# Mutating a nanobody against N-acetyl-S-hydroxy-L-cysteine reductase

The target is N-acetyl-S-hydroxy-L-cysteine reductase from Bacillales.

Target sequence: MSDVVNIVVWSKKGCSYCEEVKNYLNEKGFPFQNIDVSEKEKLRDILQVKYGVRHVPVVEIGRGNQYQGITEIGIEHLDLALANHAQIKEAKR

Starting nanobody, numbered sequentially along the chain: EVQLVESGGGVVQPGRSLRLSCAASGFTISDDEMHWVRQAPGKGLEWIGNINTDGSTQYNPSLKSLVTISRDDSTNTLYLQMNSLRAEDTAIYYCARIAVYMGSTEPSDLSWGKGTLVTVSS

Predicted starting complex, target first:
Amino acid sequence: MSDVVNIVVWSKKGCSYCEEVKNYLNEKGFPFQNIDVSEKEKLRDILQVKYGVRHVPVVEIGRGNQYQGITEIGIEHLDLALANHAQIKEAKR
Amino acid sequence: EVQLVESGGGVVQPGRSLRLSCAASGFTISDDEMHWVRQAPGKGLEWIGNINTDGSTQYNPSLKSLVTISRDDSTNTLYLQMNSLRAEDTAIYYCARIAVYMGSTEPSDLSWGKGTLVTVSS
């Protein structure tokens, strides 16, 4: 198993908070994958059955079987999640 | 052309195990996020779990001890192992592909299979 944190951002075009999240991850040096739900309402159906929300951004952070989805507004929630994955500096590898 | 074909469904007795397959073509299965989702008769969709591009997995907490998702990159096939099947596991089981991109601004594609029916009955 990789000990590198995997990050997936659910986003859409024209979403300023989505851009804030992506810029923050870039500034911290965390690579991430993007799922863009623009014009794809069926992608929001997956998001809804998985996390109970249809809004973006949603940030998934984890490795192996230790994942969480960040659905709350505010960079502080993302910060807390990154800190909880004790190997934050190793995510840059 | 992207295609997803589920197989392995059928009638099984409660308490038994069953492995479903999802054969993928038109893309490399390890490049994208792959999901299993089910729909019981007359019910909404229920997310079972997914496997990420790095091979890590996430599961619906209510199903976590009963299911395992894996993939075989050499055959481009996604699997769902289900154990200790119960009557409430009767459903059509779908695999789904969500395209992911590093830093892309393009809308992600979503592809569904046609489903395979699992009936858990005495």

Every structure and binding outcome here is a computer prediction, and none has been measured.

## 1. Q58I and L110D

What happens when the nanobody takes Q58I in CDR2 and L110D in CDR3? The mutant is a poorer predicted binder than its parent, the starting design. In the parent, Q58 hydrogen-bonds to target E60 and rests against target Y67, while L110 lies against K42 and L43 in a target helix. The mutant cannot be placed reliably, so its contacts are unknown, and either mutation could be responsible.

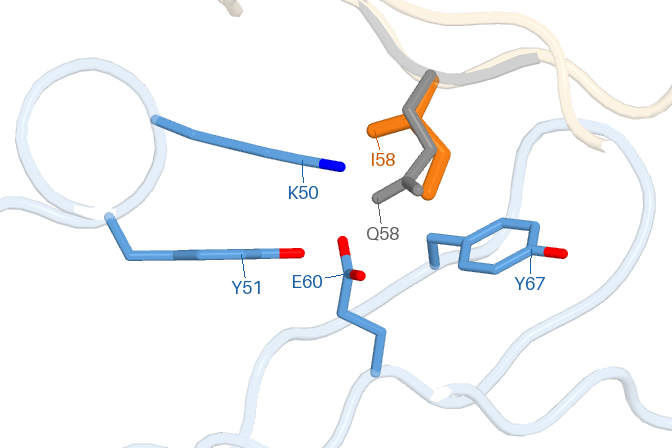
Q58I laid onto the parent's pose, with the old side chain gray, the new one orange, and target K50, Y51, E60 and Y67 blue. These views use one predicted model apiece and draw its polar contacts as dashes; the discussion ignores those that don't recur across predictions.

## 2. D109G

What does removing a CDR3 charge with D109G do? The mutation is computed to be unfavorable. Binder D109 forms a salt bridge with K40 in a target loop. Glycine cannot supply that pairing, which plausibly explains the loss, though the mutant's position on the target is uncertain.

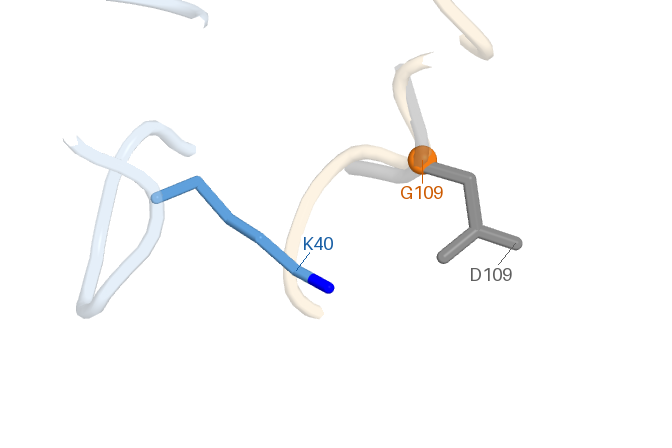
D109G laid onto the parent's pose, beside target K40.

## 3. S108I

How does a larger, branched side chain fare in CDR3, with S108I? This mutant is less likely to bind, by the model. Binder S108 sits against target I35 and hydrogen-bonds to the backbone of target D36 through both its backbone and its hydroxyl. Isoleucine lacks the hydroxyl and may crowd the strand, but there is no dependable structure to check.

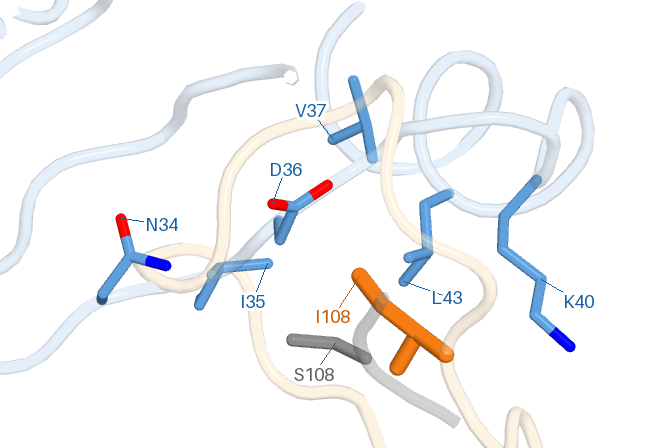
S108I laid onto the parent's pose, near target I35, D36 and L43.

## 4. E33W

What if an acid in CDR1 becomes a large aromatic, with E33W? The result is a poorer predicted binder. Binder E33 lies near target E60, so removing its charge should ease a repulsion. Tryptophan may be too bulky for the space, although the model settles on no clear binding arrangement.

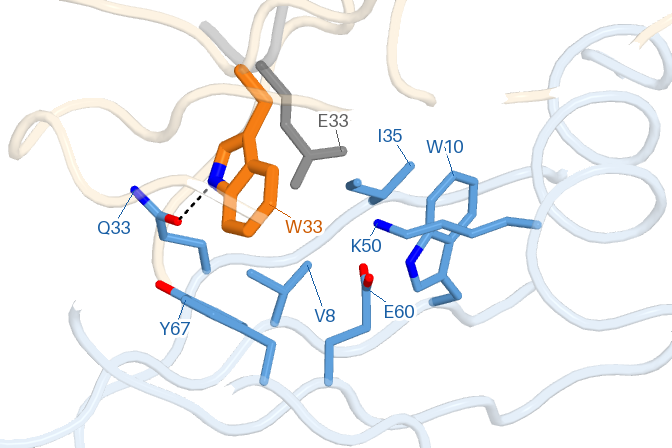
E33W near target V8, W10, Q33 and E60.

## 5. Q58K and I98E

What comes of adding charges with Q58K in CDR2 and I98E in CDR3? The pair is computed to be strongly unfavorable. It replaces binder Q58, the hydrogen-bond partner of target E60, and binder I98, which nestles among target I35, L43 and I46. Burying an acid in that hydrophobic patch would probably be costly, but the mutant has no reliable pose and neither mutation is tested alone.

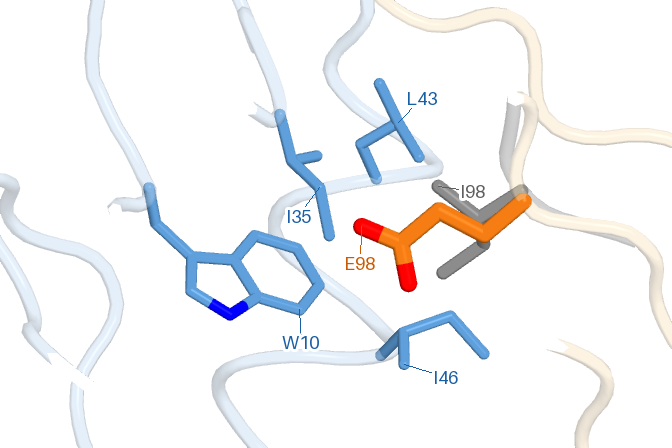
I98E laid onto the parent's pose, among target W10, I35, L43 and I46.

## 6. E33F

How does a smaller aromatic do in CDR1, with E33F? The mutant is about as likely to bind as the parent, by the model, and is not kept. The repulsion with target E60 goes, and the ring meets target V8 and Q33. Binder S108 gains a hydrogen bond to the backbone of target N34, while binder T53 loses its bond to target Q33. These changes may simply cancel.

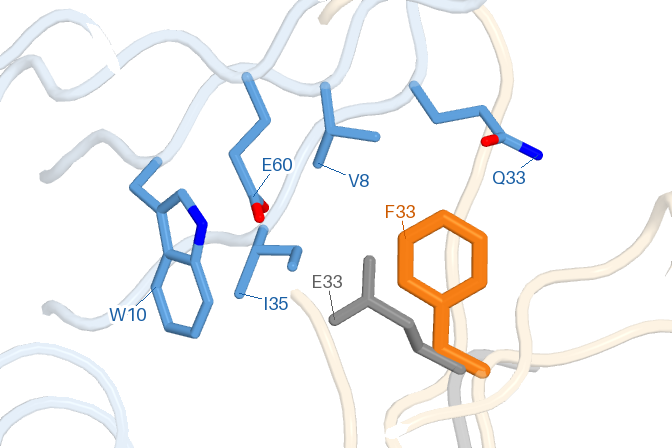
E33F near target V8, Q33 and E60.

## 7. M102L

What about exchanging hydrophobic residues in CDR3, with M102L? The mutation is computed to be roughly neutral, and the parent stays. Binder M102 lies against target F32, whereas leucine only grazes target F32 and Q33. Close side-chain packing here seems to contribute little in this parent.

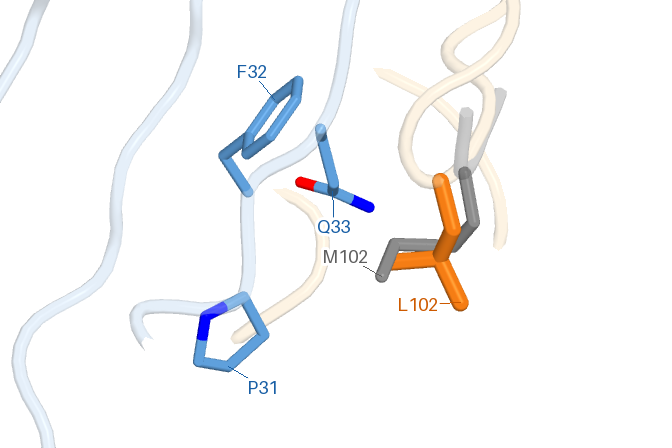
M102L beside target P31, F32 and Q33.

## 8. S108G

What if S108G removes the serine side chain in CDR3? The mutant is a poorer predicted binder, with no trustworthy placement. Glycine could still pair with the backbone of target D36, but offers no hydroxyl and little to set against target I35. Since isoleucine also loses, serine's size and hydrogen bonding may both matter.

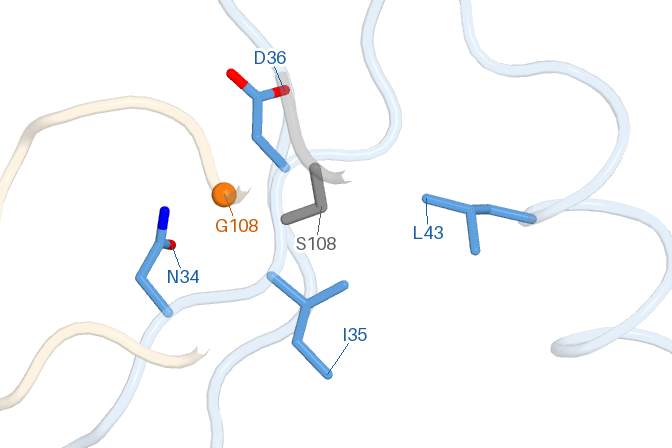
S108G near target N34, I35 and D36.

## 9. N52Y

What does an aromatic ring do in CDR2, with N52Y? The mutant is far more likely to bind, by the model, and becomes the parent. Binder N52 made a hydrogen bond to target Y67. Tyrosine instead presses against target V8, E60 and Y67 and hydrogen-bonds to target K50 and E60. It probably suits this mixed surface because its ring covers nonpolar atoms while its hydroxyl reaches charged groups. Elsewhere, binder P107 gains contact with target E39, and binder S108 loses its side-chain bond to target D36.

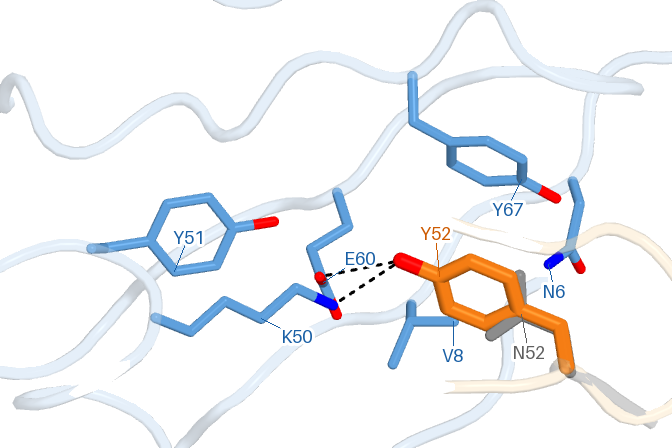
N52Y among target V8, K50, E60 and Y67.

## 10. M102V

How does this parent respond to M102V in CDR3? The mutation is computed to be unfavorable. Methionine now contacts target F32 and Q33, which valine hardly reaches. Binder G103 also loses a backbone hydrogen bond with target F32, and binder P107 leaves target E39. Leucine's similarly light contact was tolerated in the earlier parent, so the cost may come from valine's branching near the backbone disturbing the loop.

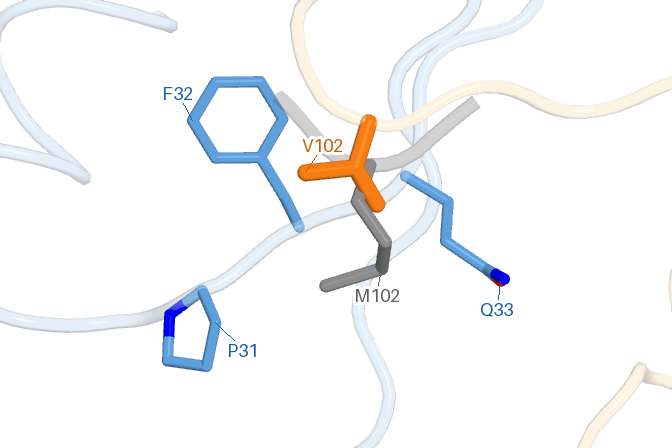
M102V beside target P31, F32 and Q33.

## 11. S56G

What follows from trimming a CDR2 serine with S56G? The mutant is a better predicted binder and is carried forward. Serine hydrogen-bonded to target Y67 and the backbone of target G64, and leaned on that tyrosine's ring. Glycine scarcely meets either residue. However, binder T57 now pairs backbone to backbone with target G64, and binder Q58 gains a hydrogen bond to target Y51. Glycine may let its neighbors settle into a closer fit.

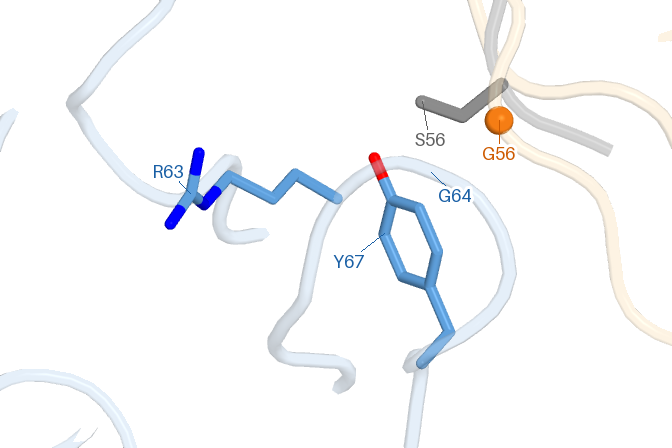
S56G near target R63, G64 and Y67.

## 12. G56H and V100I

What happens on adding bulk with G56H in CDR2 and V100I in CDR3? The mutant is far less likely to bind, by the model. Histidine contacts target G64, N65 and Y67 and hydrogen-bonds to the G64 backbone, while isoleucine keeps valine's contacts with target Q33 and I35. The bonds from binder T57 to target G64 and from binder Q58 to target Y51 disappear. Histidine may undo the fit that glycine allowed, but V100I could share the blame.

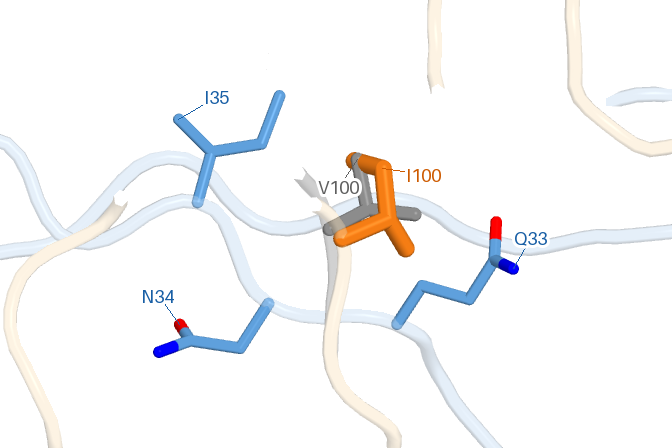
V100I beside target Q33, N34 and I35.

## 13. Y52W and D109Y

How do Y52W in CDR2 and D109Y in CDR3 fare together? They give a much poorer predicted binder. Tryptophan stays against target E60 and Y67 but lacks tyrosine's contact with target V8 and its hydrogen bonds to target K50 and E60. Binder Y109 merely brushes target K40, where aspartate made a salt bridge. Both sites lose polar pairings, and their effects cannot be separated.

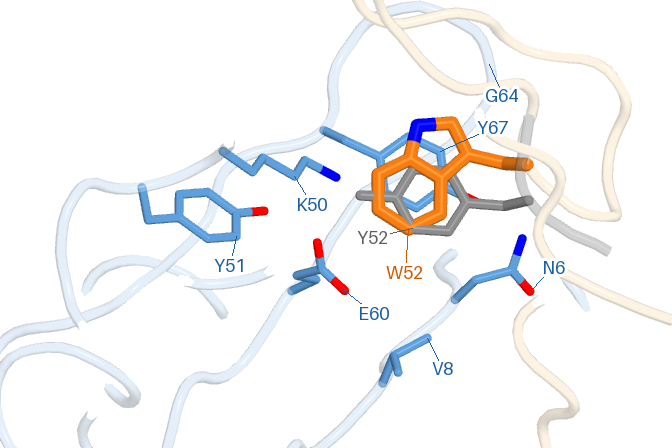
Y52W among target V8, K50, E60 and Y67.

## 14. L110I

Does moving a side-chain branch in CDR3 matter, as in L110I? The mutant is a comparable predicted binder, so the parent is retained. Both residues lie against target K42, L43 and I46, suggesting that this helix face accepts either hydrophobic shape.

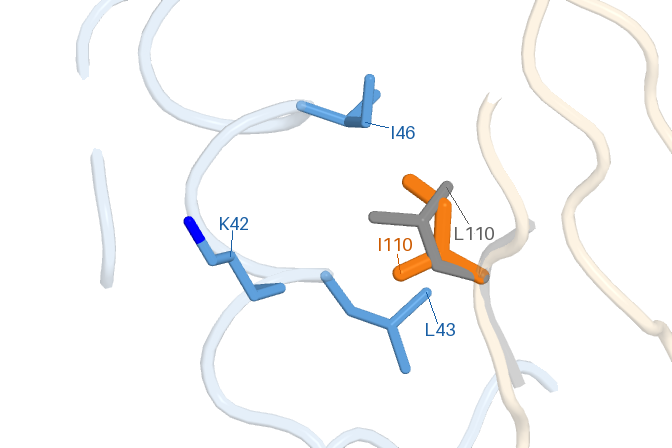
L110I beside target K42, L43 and I46.

## 15. Y52K

What does a positive charge bring to CDR2, with Y52K? The mutation is computed to be highly unfavorable. Lysine forms a salt bridge with target E60 and still touches target Y67, but it sits near the like charge of target K50 and gives up the ring's contact with target V8. Binder I98 also loses target W10 and I46, and binder T57 loses its bond with target G64. The salt bridge apparently cannot repay the repulsion and lost packing.

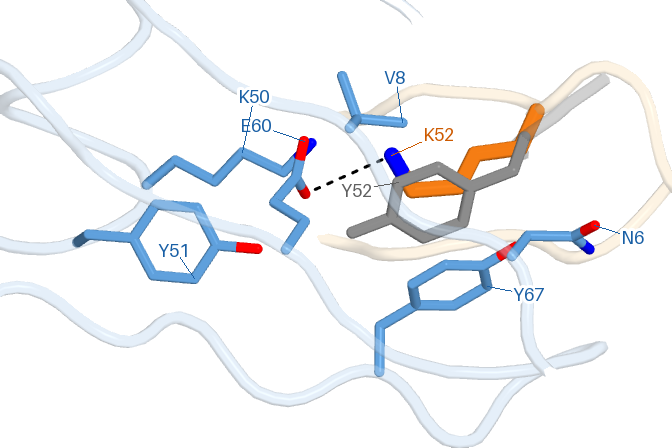
Y52K among target V8, K50, E60 and Y67.

## 16. Q58Y and S108W

What about aromatics in CDR2 and CDR3, with Q58Y and S108W? By the model, this mutant is much less likely to bind. Binder Q58 hydrogen-bonds to target K50 and Y51 in this parent and touches target Y67, whereas tyrosine just rests on target K50. Tryptophan spreads over target I35, D36 and L43 and bonds through its backbone to target K40, but serine's backbone pairing with target D36 is gone. Bulk may pry CDR3 from the strand, though Q58Y may also contribute.

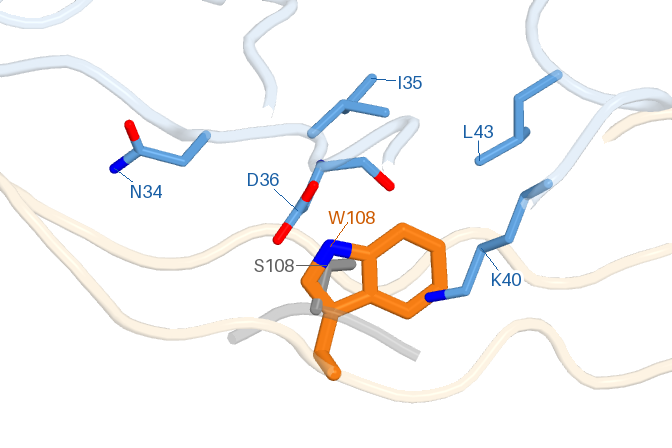
S108W near target I35, D36, K40 and L43, with the parent laid onto the mutant's pose.

## 17. T53Y

How does another CDR2 tyrosine do, with T53Y? The mutant is a far poorer predicted binder. Threonine both touches and hydrogen-bonds to target Q33. Tyrosine contacts target N6 and Q33 without that bond, and binder P107 loses target E39. These changes do not fully explain so large a drop, since E33F lost the same hydrogen bond at no net cost.

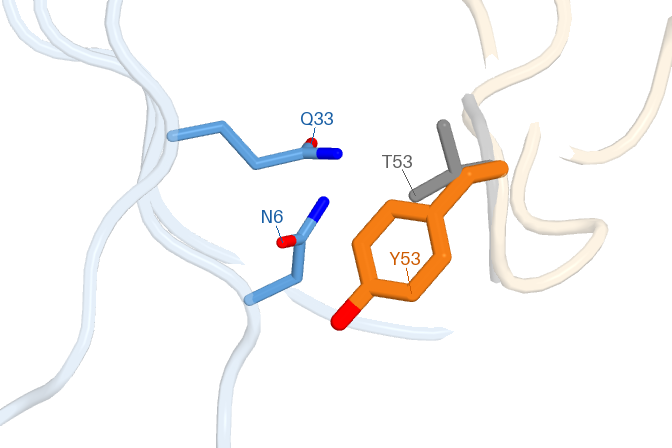
T53Y beside target N6 and Q33.

## 18. Q58M and T105D

What results from Q58M in CDR2 with T105D in CDR3? The pair is computed to be favorable, and both are kept. Methionine gives up glutamine's hydrogen bonds to target K50 and Y51 and lies along target K50, Y67 and Q68. Binder T105 only skimmed target K13, N34 and D36. Aspartate forms a salt bridge with target K22 and a backbone hydrogen bond to target K13, although it approaches the target acids E19 and D36. The gain could come from the packing, the charge pairing or both.

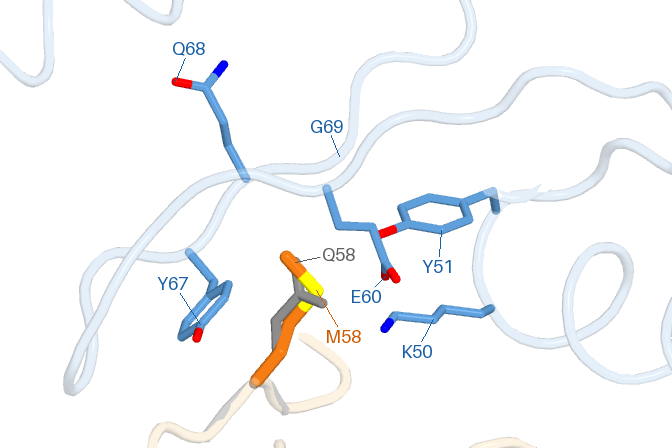
Q58M among target K50, Y51, Y67 and Q68.

## What this target wants

The best design carries N52Y, S56G, Q58M and T105D, and is a far better predicted binder than the start, with a confidently modelled interface.

Final sequence: EVQLVESGGGVVQPGRSLRLSCAASGFTISDDEMHWVRQAPGKGLEWIGNIYTDGGTMYNPSLKSLVTISRDDSTNTLYLQMNSLRAEDTAIYYCARIAVYMGSDEPSDLSWGKGTLVTVSS

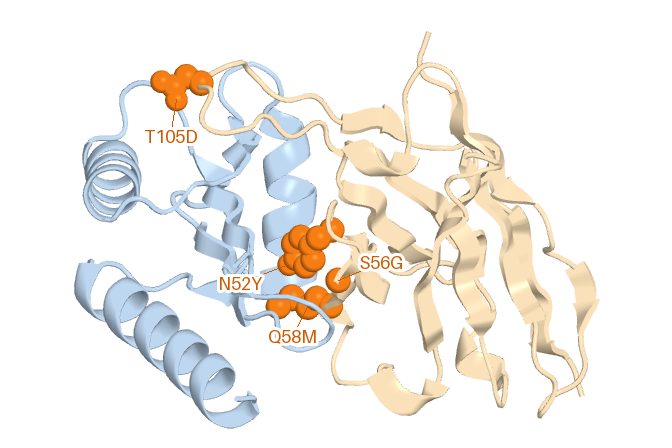
The final complex, with the target pale blue, the binder pale orange, and side chains that differ from the start as orange spheres.

In CDR2, the predictions most clearly favor tyrosine at binder position 52, where a ring can cover target V8 and Y67 while a hydroxyl meets target K50 and E60. They also favor threonine over tyrosine at 53, and glycine at 56, which seems to help the neighboring backbone reach target G64. Methionine at binder position 58 is supported only together with aspartate at 105 in CDR3.

In CDR3, the favored design keeps hydrophobic side chains at 98 and 110, against the patch around target I35, L43 and I46, with leucine or isoleucine serving at 110. Framework W47 and W112 extend the contact along the target helix. Binder Y101, G103 and S108 pair with the backbone of target N34, F32 and D36, respectively. Around those bonds, the predictions favor methionine or leucine at binder position 102, serine at 108, and an acid at 109 facing target K40.

The predictions argue against binder W33, K52, Y53, V102, I108, G108 and G109, and, less directly, against an acid at 98. Above all, they favor side chains that fit while preserving the surrounding packing and backbone hydrogen bonds.